# An Antibody Fv on a Helical Face of Phosphoribosyl-ATP Pyrophosphatase

The target was phosphoribosyl-ATP pyrophosphatase from *Methylobacterium radiotolerans*, an enzyme of histidine biosynthesis. The binder was an antibody Fv, a heavy and a light variable domain. Structures and outcomes alike were computed by a prediction model, not measured, and real binding may differ.

Target sequence: MTAYTLADLAALVASRAGTDPATSYTAKLLSEGPAKAAKKLGEEAVEAAIAAVQGDKTGLRNEAADVLYHLVVLLWAGGVELDAVMAELERRTAQSGIAEKAARRPA

Starting design, heavy and light chains: VH: QVQLQQSGAELVKPGASVKLSCKASGYNIAYYIMYWVKQRPGQGLEWIGEILAVLDEINFNEKFKSKATLTVDKSSSTAYMQLSSLTSEDSAVYYCTRGQPMSYWGQGTLVTVSA VL: DIQMTQSPASLSVSVGETVTITCRASENFGVYQAWYQQKQGKSPQLLVYAYGNLRDGVPSRFSGSGSGTQYSLKINSLQSEDFGSYYCQHLYKNVTTFGGGTKLEIK

Residues are numbered sequentially along each chain, not by an antibody numbering scheme.

In the starting design, the heavy chain lay along one target helix. Its Tyr31 packed against target Asp8, Leu55 against Leu12 and Ile33 against Ser15, while Glu57 formed a salt bridge with Arg16. The backbone of heavy Gln100 hydrogen-bonded to target Trp76.

The light chain covered the neighboring surface around target Trp76. Its Tyr32 packed on Ala17, Gly18, Leu30 and Trp76, and Tyr51 on Gly33, Trp76 and Ala77. Light Asn53 and Tyr49 reached target residues 77 to 79, and Leu91, Lys93 and Asn94 met Gly18. The site is thus largely nonpolar, with acidic residues such as Asp8, Asp20, Glu81 and Asp83 in or around it.

## Heavy L55P

Leu55, in CDR-H2, packed on target Leu12. This substitution exchanged it for proline, a smaller and more rigid residue.

With L55P introduced, the predicted affinity of the binder for the target fell, and the starting design remained the best so far. Pro55 kept no lasting contact with the target, and the nearby salt bridge from heavy Glu57 to target Arg16 also disappeared. The likeliest reason is the loss of leucine's nonpolar contact with Leu12.

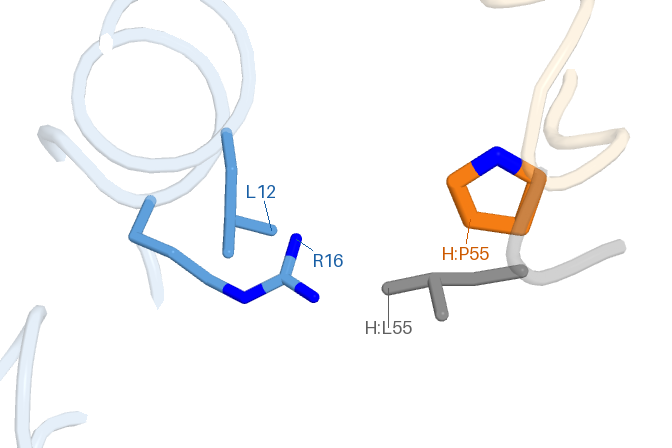
Heavy L55P, with the old side chain in gray, the new one in orange, and target Leu12 and Arg16 in blue. In every panel, a dashed line is a polar contact in that particular model; the text follows the consensus of the predictions, so the two can differ.

## Heavy L55H with light Y51R and N53K

This design combined three substitutions. Heavy Leu55 packed on target Leu12. Light Tyr51, in CDR-L2, hydrogen-bonded to the backbone of Leu30 and packed on Gly33, Trp76 and Ala77. Light Asn53, in the same loop, hydrogen-bonded to the backbone of Ala77 and packed on Gly79.

Against the target, the triple variant was predicted to perform far worse than the running best, and it was set aside. The model gave no dependable placement for the new side chains, so their contacts cannot be described. Putting three polar or charged side chains where leucine, tyrosine and asparagine had fitted probably suited this surface badly, but the shares of the three cannot be separated.

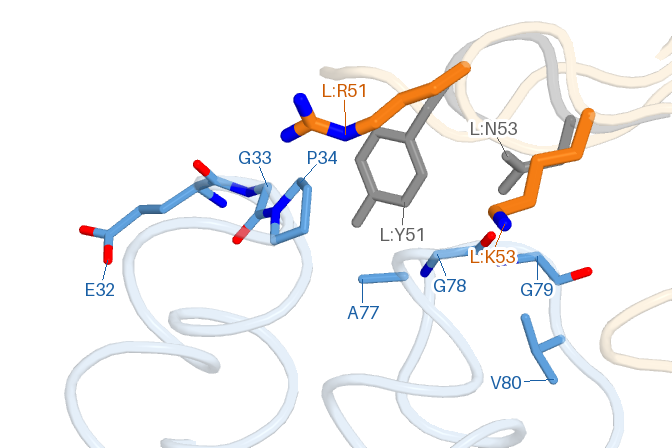
Light Y51R and N53K laid onto the earlier design's pose, near target Gly33, Pro34 and Ala77 to Val80.

## Heavy Q100P

Gln100 sits in CDR-H3, where its backbone hydrogen-bonded to target Trp76. Proline replaced it.

Against the best design so far, Q100P was predicted to leave an essentially unchanged binder, so the starting design was kept. The backbone hydrogen bond to Trp76 survived, Pro100 packed on target Ala14 and Ser15, and the adjacent heavy Pro101 packed on Trp76. Retention of the backbone bond may explain why the glutamine side chain could be spared.

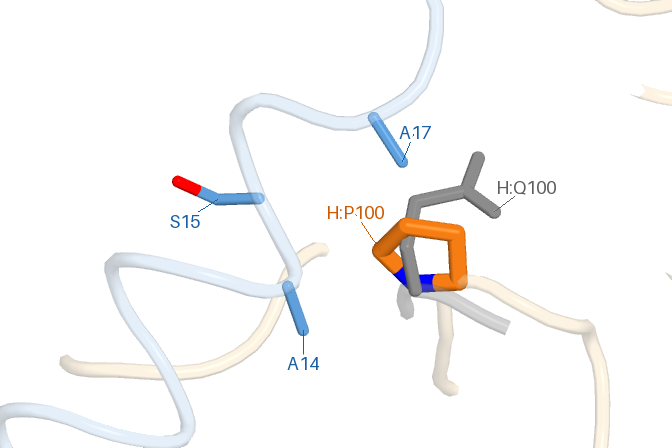
Heavy Q100P beside target Ala14, Ser15 and Ala17.

## Heavy L52M with light Y49W and L91F

Three substitutions were again made together. Heavy Leu52, in CDR-H2, only grazed target Ser15 and Arg16. Light Tyr49, a framework residue, packed on Gly79 and hydrogen-bonded to its backbone. Light Leu91, in CDR-L3, packed on Gly18.

Next to the running best, this variant was predicted to bind the target worse, and it was not carried forward. Yet the modelled contacts had multiplied: heavy Met52 packed on Leu12 and Ser15, light Trp49 reached both Trp76 and Gly79, and light Phe91 touched Ala17, Gly18 and Trp76. Light Tyr51 also gained hydrogen bonds to the backbones of Ser31 and Gly33. The contacts do not explain the decline, a reminder that more of them need not mean a better design.

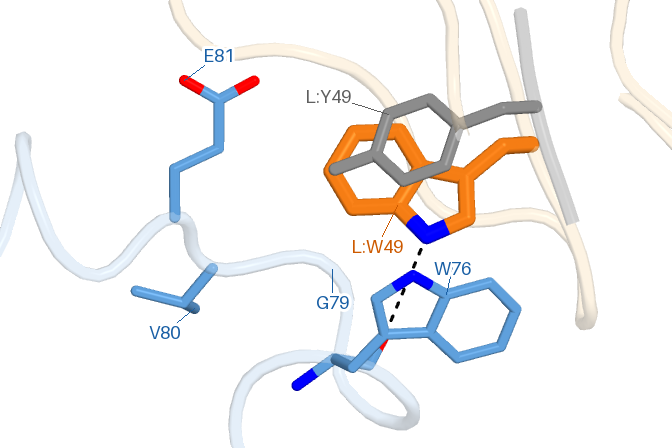
Light Y49W near target Trp76, Gly79, Val80 and Glu81.

## Heavy L55V with light Y51H

This pair returned to two positions. Heavy Leu55 still packed on target Leu12, and light Tyr51 still combined packing on Gly33, Trp76 and Ala77 with a hydrogen bond to the backbone of Leu30.

The consequences of L55V with Y51H were reported as a large predicted loss of binding, so the starting design stayed in place. Neither new side chain could be positioned with confidence. Valine is shorter than leucine and histidine smaller than tyrosine, so reduced reach may have contributed, though the pair does not show which substitution mattered more.

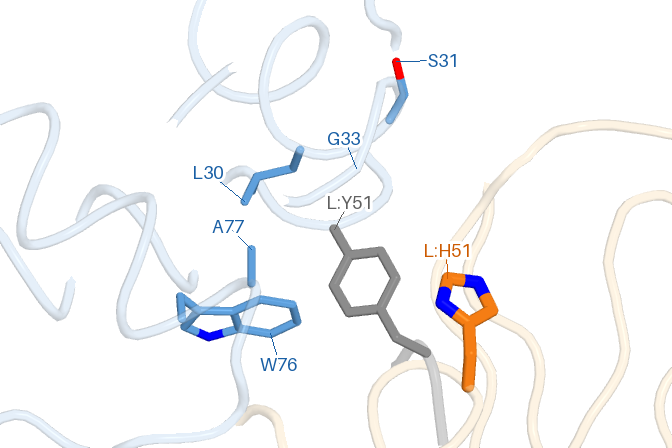
Light Y51H near target Leu30, Ser31, Gly33, Trp76 and Ala77.

## Heavy Y31H with heavy E57K

Two heavy-chain residues changed here. Tyr31, in CDR-H1, packed on target Asp8, and Glu57, in CDR-H2, held the salt bridge with Arg16.

With Y31H and E57K introduced, the predicted affinity of the binder for the target rose, and this became the best design so far. His31 packed on target Ala7 and hydrogen-bonded to Asp8. Lys57 gave up the salt bridge but hydrogen-bonded to the backbone of Ser15. Some light-chain contacts thinned, including those of Tyr32 with Gly18 and Ser31. The new polar contacts may have outweighed these losses, but the two substitutions were not tested apart.

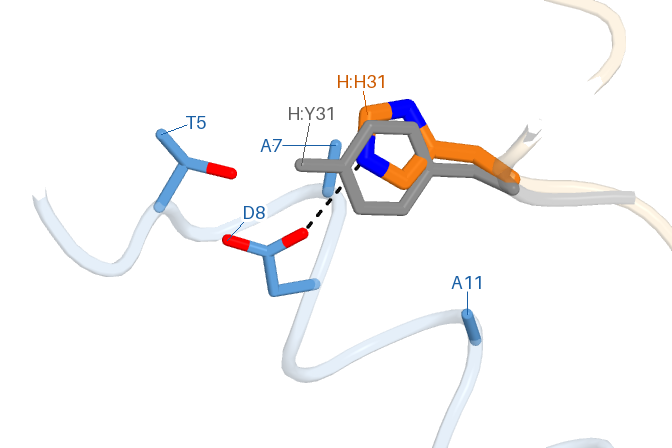
Heavy Y31H, with the old binder laid onto the new pose, near target Thr5, Ala7, Asp8 and Ala11.

## Heavy I33N

Ile33, in CDR-H1, now made only marginal contact with target Ala14 and Ser15. Asparagine took its place in the H31/K57 design.

Against the target, the I33N variant was predicted to perform far worse than the running best, which was therefore retained. The position of Asn33 was too uncertain for its contacts to be read. Replacing a nonpolar side chain with a polar one beside Ala14 is a plausible cause, and the size of the effect shows that a residue with few direct contacts can still matter.

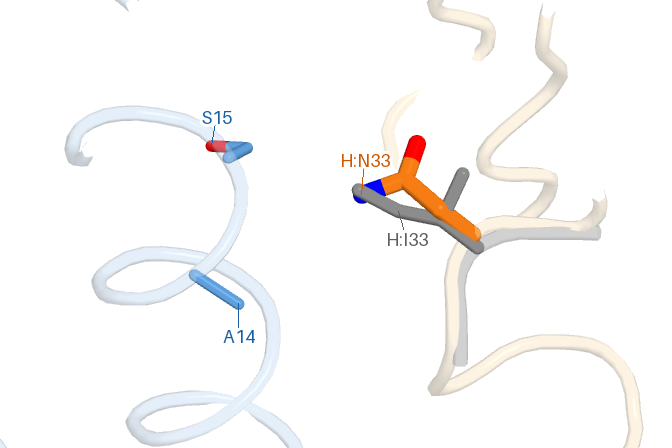
Heavy I33N near target Ala14 and Ser15.

## Light Y49S

Light Tyr49 packed on target Gly79 and hydrogen-bonded to its backbone. Serine, much smaller, replaced it.

Against the best design so far, Y49S was predicted to leave a better binder, and it was carried forward. Ser49 itself made no lasting contact. Elsewhere, light Asn53 came to pack on target Gly78 and light Lys93 formed a salt bridge with Asp20, while light Val31 lost its packing on Leu30 and Ser31. Removing the bulky ring may have let neighboring residues settle more favorably.

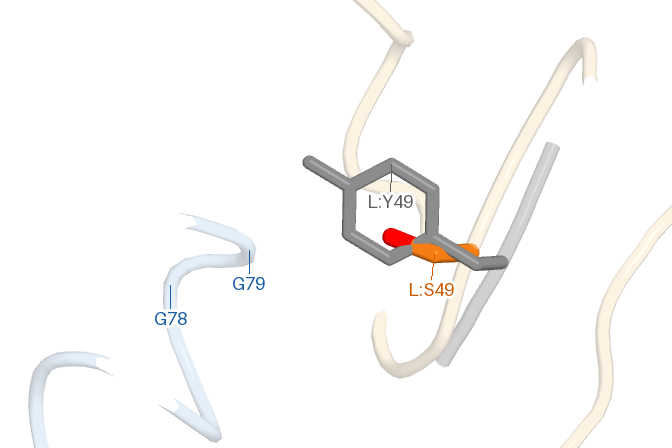
Light Y49S near target Gly78 and Gly79.

## Light N94G

Asn94, in CDR-L3, met target Gly18 through a hydrogen bond between the two backbones. Glycine removed its side chain.

Next to the running best, the N94G variant was predicted to bind the target about equally well, so the S49 design remained the reference. The backbone hydrogen bond persisted, although the salt bridge between light Lys93 and target Asp20 was lost. Because the contact at position 94 belongs to the backbone, the asparagine side chain was probably of little consequence.

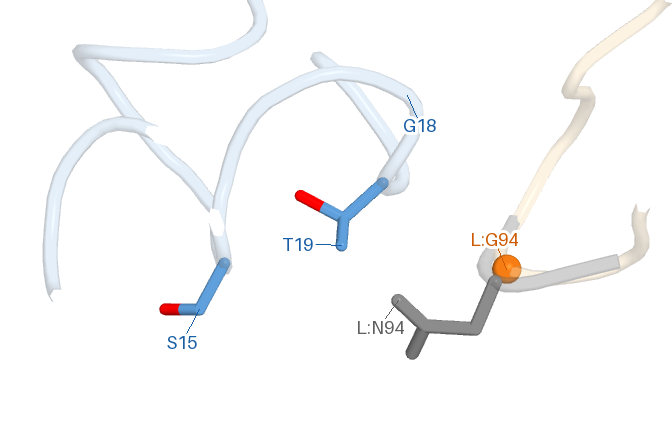
Light N94G near target Ser15, Gly18 and Thr19.

## Light Y32R

Light Tyr32, in CDR-L1, packed on target Trp76. Arginine replaced its aromatic ring with a long, positively charged chain.

The consequence reported for Y32R was weaker predicted binding, and the substitution was not kept. Arg32 still packed on Trp76, and heavy Ile33 gained contact with target Ala14. The contact survived but its character changed, so the loss of an aromatic partner for the tryptophan is a reasonable inference.

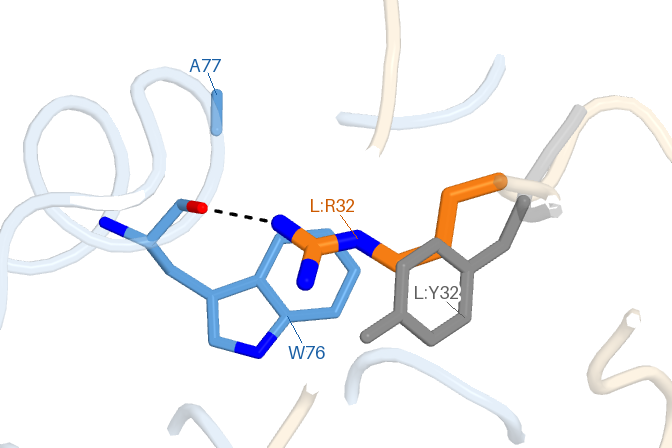
Light Y32R near target Trp76 and Ala77.

## Heavy L52S with light N53Q

Heavy Leu52 now packed on target Ala11. Light Asn53 hydrogen-bonded to the backbone of Ala77 and packed on Gly78. The first became serine, the second glutamine.

With L52S and N53Q introduced, the predicted affinity of the binder for the target fell sharply, leaving the best design so far unchanged. Neither replacement was placed reliably. Serine offers less nonpolar surface than leucine, and glutamine is longer than asparagine; either mismatch could have contributed, but the pair does not isolate them.

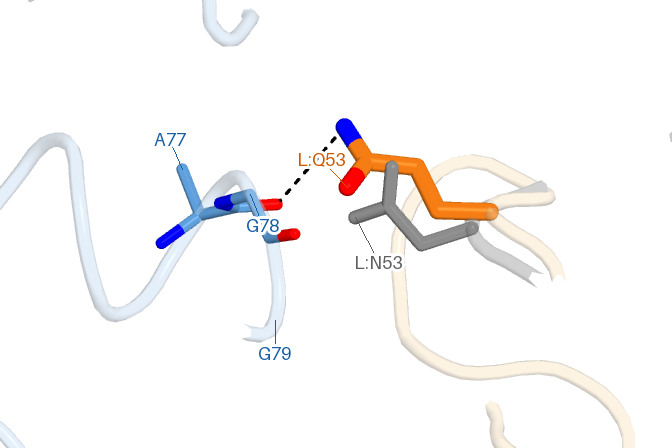
Light N53Q near target Ala77, Gly78 and Gly79.

## Heavy Y27S and S103N with light G30I

These three substitutions lay at the margin of the interface. Heavy Tyr27, in CDR-H1, lightly touched target Asp83; heavy Ser103, in CDR-H3, lightly touched Glu81; and light Gly30, in CDR-L1, had no lasting contact.

Against the target, the triple variant was predicted to perform better than the running best, and it became the new reference. The replaced positions behaved much as before, with Ser27 and Asn103 still at the edge and Ile30 without lasting contact. The gains appeared nearby: heavy His31 packed on target Ala11, heavy Tyr32 on Glu81 and heavy Ile33 on Ala14. An indirect effect is likely, but its source among the three cannot be identified.

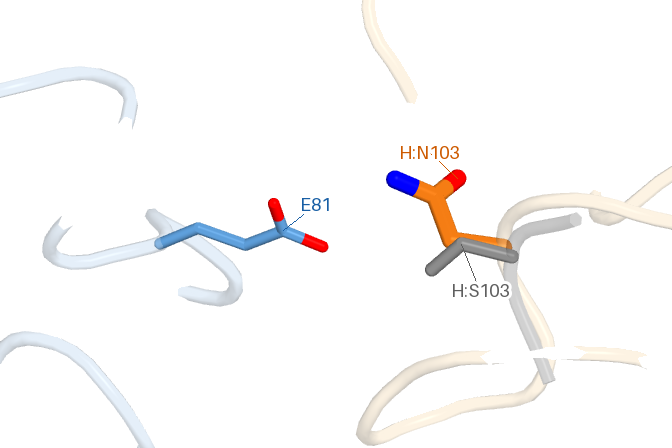
Heavy S103N near target Glu81.

## Light N53D with light Y92R

Light Asn53 still hydrogen-bonded to the backbone of target Ala77 and packed on Gly78. Light Tyr92, in CDR-L3, made slight contact with Gly18. They became aspartate and arginine.

Against the best design so far, N53D with Y92R was predicted to leave a much poorer binder, and neither was retained. Asp53 lost its lasting contacts, while Arg92 touched Gly18 as slightly as tyrosine had. Light Tyr51 also lost its hydrogen bond to the backbone of Leu30, despite new packing on Trp76 by other binder residues. Exchanging a neutral amide for a negative charge at position 53 may have been costly, though Y92R could have contributed.

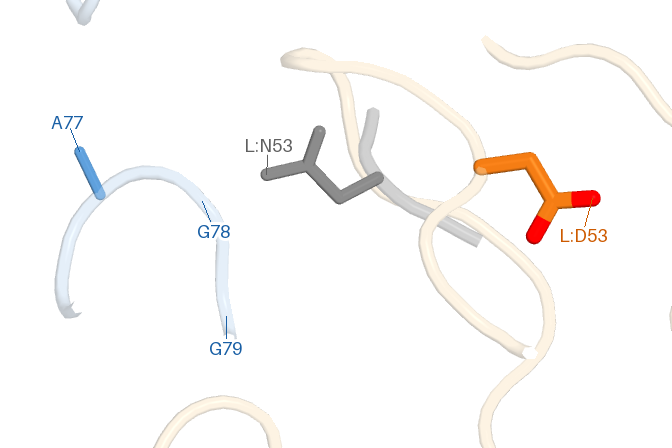
Light N53D near target Ala77, Gly78 and Gly79.

## Heavy V54L with heavy R98K

Heavy Val54, in CDR-H2, lightly touched target Asp8 and Ala11. Heavy Arg98, in CDR-H3, formed a salt bridge with Glu81.

Next to the running best, this variant was predicted to bind the target far worse, so the earlier design was kept. Leu54 packed on Asp8, but Lys98 failed to preserve the salt bridge despite having the same charge as arginine. Heavy Tyr32 also lost its packing on Glu81 and Asp83. Loss of the charge pair is a likely contributor, with the effect of V54L unresolved.

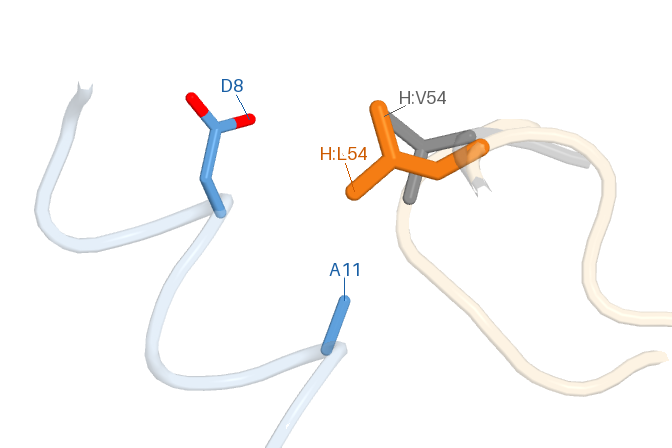
Heavy V54L near target Asp8 and Ala11.

## Heavy H31Y

Heavy His31 packed on target Ala7, Asp8 and Ala11 and hydrogen-bonded to Asp8. This substitution restored the original tyrosine in the improved background.

For H31Y, the reported consequence was that predicted binding held roughly steady, and histidine was retained. Tyr31 packed on Ala7 and Asp8 without the hydrogen bond, while heavy Gln100 gained packing on Trp76. Both side chains can pack an aromatic ring here, which may be why they proved nearly interchangeable.

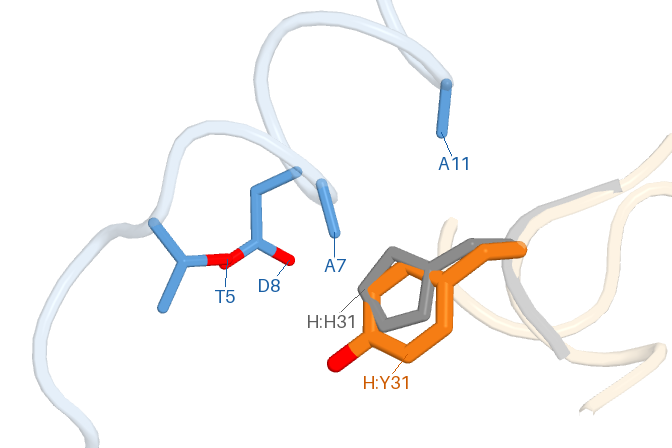
Heavy H31Y near target Thr5, Ala7, Asp8 and Ala11.

## Heavy L52M with heavy Y104R

Heavy Leu52 packed on target Ala11 and Ser15, and heavy Tyr104, in CDR-H3, lightly touched Glu81. Methionine and arginine replaced them.

With L52M and Y104R introduced, the predicted affinity of the binder for the target fell steeply, and the best design so far stood. Arg104 formed a salt bridge with Glu81, but Met52 kept only Ser15, and heavy Tyr32 lost its packing on Glu81. The added charge pair evidently did not compensate in the prediction; which substitution caused the decline remains open.

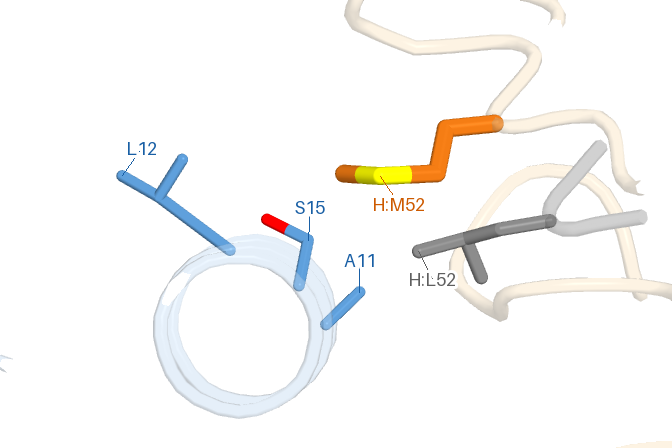
Heavy L52M near target Ala11, Leu12 and Ser15.

## Light Y51F

Light Tyr51 hydrogen-bonded to the backbone of target Leu30 and packed on Pro34 and Ala77. Phenylalanine kept the ring but removed the hydroxyl group.

Against the target, the Y51F variant was predicted to perform on par with the running best, and tyrosine was retained. Phe51 lost the hydrogen bond but packed on Gly33, Pro34 and Ala77. The preserved aromatic packing may have offset the missing polar contact.

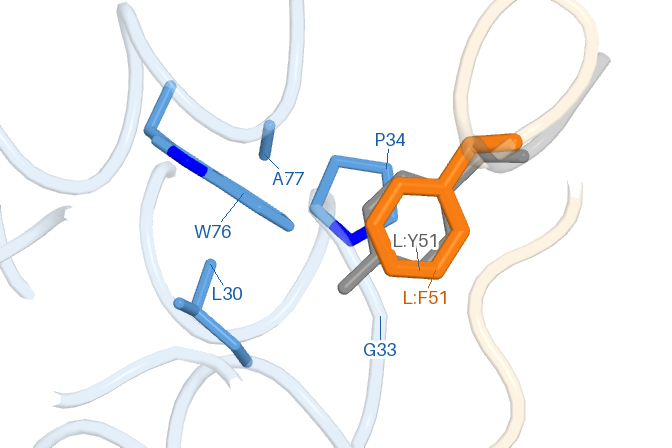
Light Y51F near target Leu30, Gly33, Pro34, Trp76 and Ala77.

## The best design and what this target wants

The best design overall was the one carrying heavy Y27S, Y31H, E57K and S103N with light G30I and Y49S. It was predicted to bind far better than the starting design, with a confidently modelled interface.

Final design, heavy and light chains: VH: QVQLQQSGAELVKPGASVKLSCKASGSNIAHYIMYWVKQRPGQGLEWIGEILAVLDKINFNEKFKSKATLTVDKSSSTAYMQLSSLTSEDSAVYYCTRGQPMNYWGQGTLVTVSA VL: DIQMTQSPASLSVSVGETVTITCRASENFIVYQAWYQQKQGKSPQLLVSAYGNLRDGVPSRFSGSGSGTQYSLKINSLQSEDFGSYYCQHLYKNVTTFGGGTKLEIK

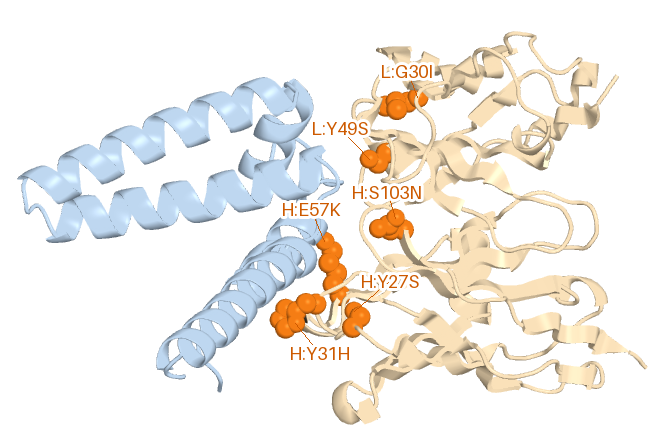
The whole final complex, with the target in pale blue, the binder in pale orange, and side chains that differ from the start as orange spheres.

The predictions favor a nonpolar heavy-chain surface against the target helix. Ile33 is the clearest case, since asparagine alone was very costly. Leucine is favored at heavy 55, where proline alone did harm and histidine and valine failed in combinations. Leucine also looks preferable at heavy 52, but methionine and serine were tried there only alongside other changes.

On the light chain, an aromatic residue is favored at position 32, facing target Trp76. Position 51 also appears to want an aromatic ring: phenylalanine matched tyrosine, while arginine and histidine occurred only in poor combinations. Asparagine is the safest choice at position 53, where lysine, glutamine and aspartate all accompanied large losses, though never alone. At position 49, small serine is favored over tyrosine, and tryptophan appeared only in a poorer combination.

Polar contacts need a suitable setting. Lysine at heavy 57 and histidine at heavy 31 arrived together in an improved design, but tyrosine later served about as well at 31, which hints that lysine mattered more. Arginine at heavy 98 is worth keeping for its salt bridge with target Glu81, with the caution that lysine was tested only beside V54L. Heavy 100 and light 94 tolerate change, probably because their backbones can make the key contacts.

What the predictions advise against is polarity in the nonpolar core, bulk at light 49, and counting contacts or salt bridges as proof of improvement.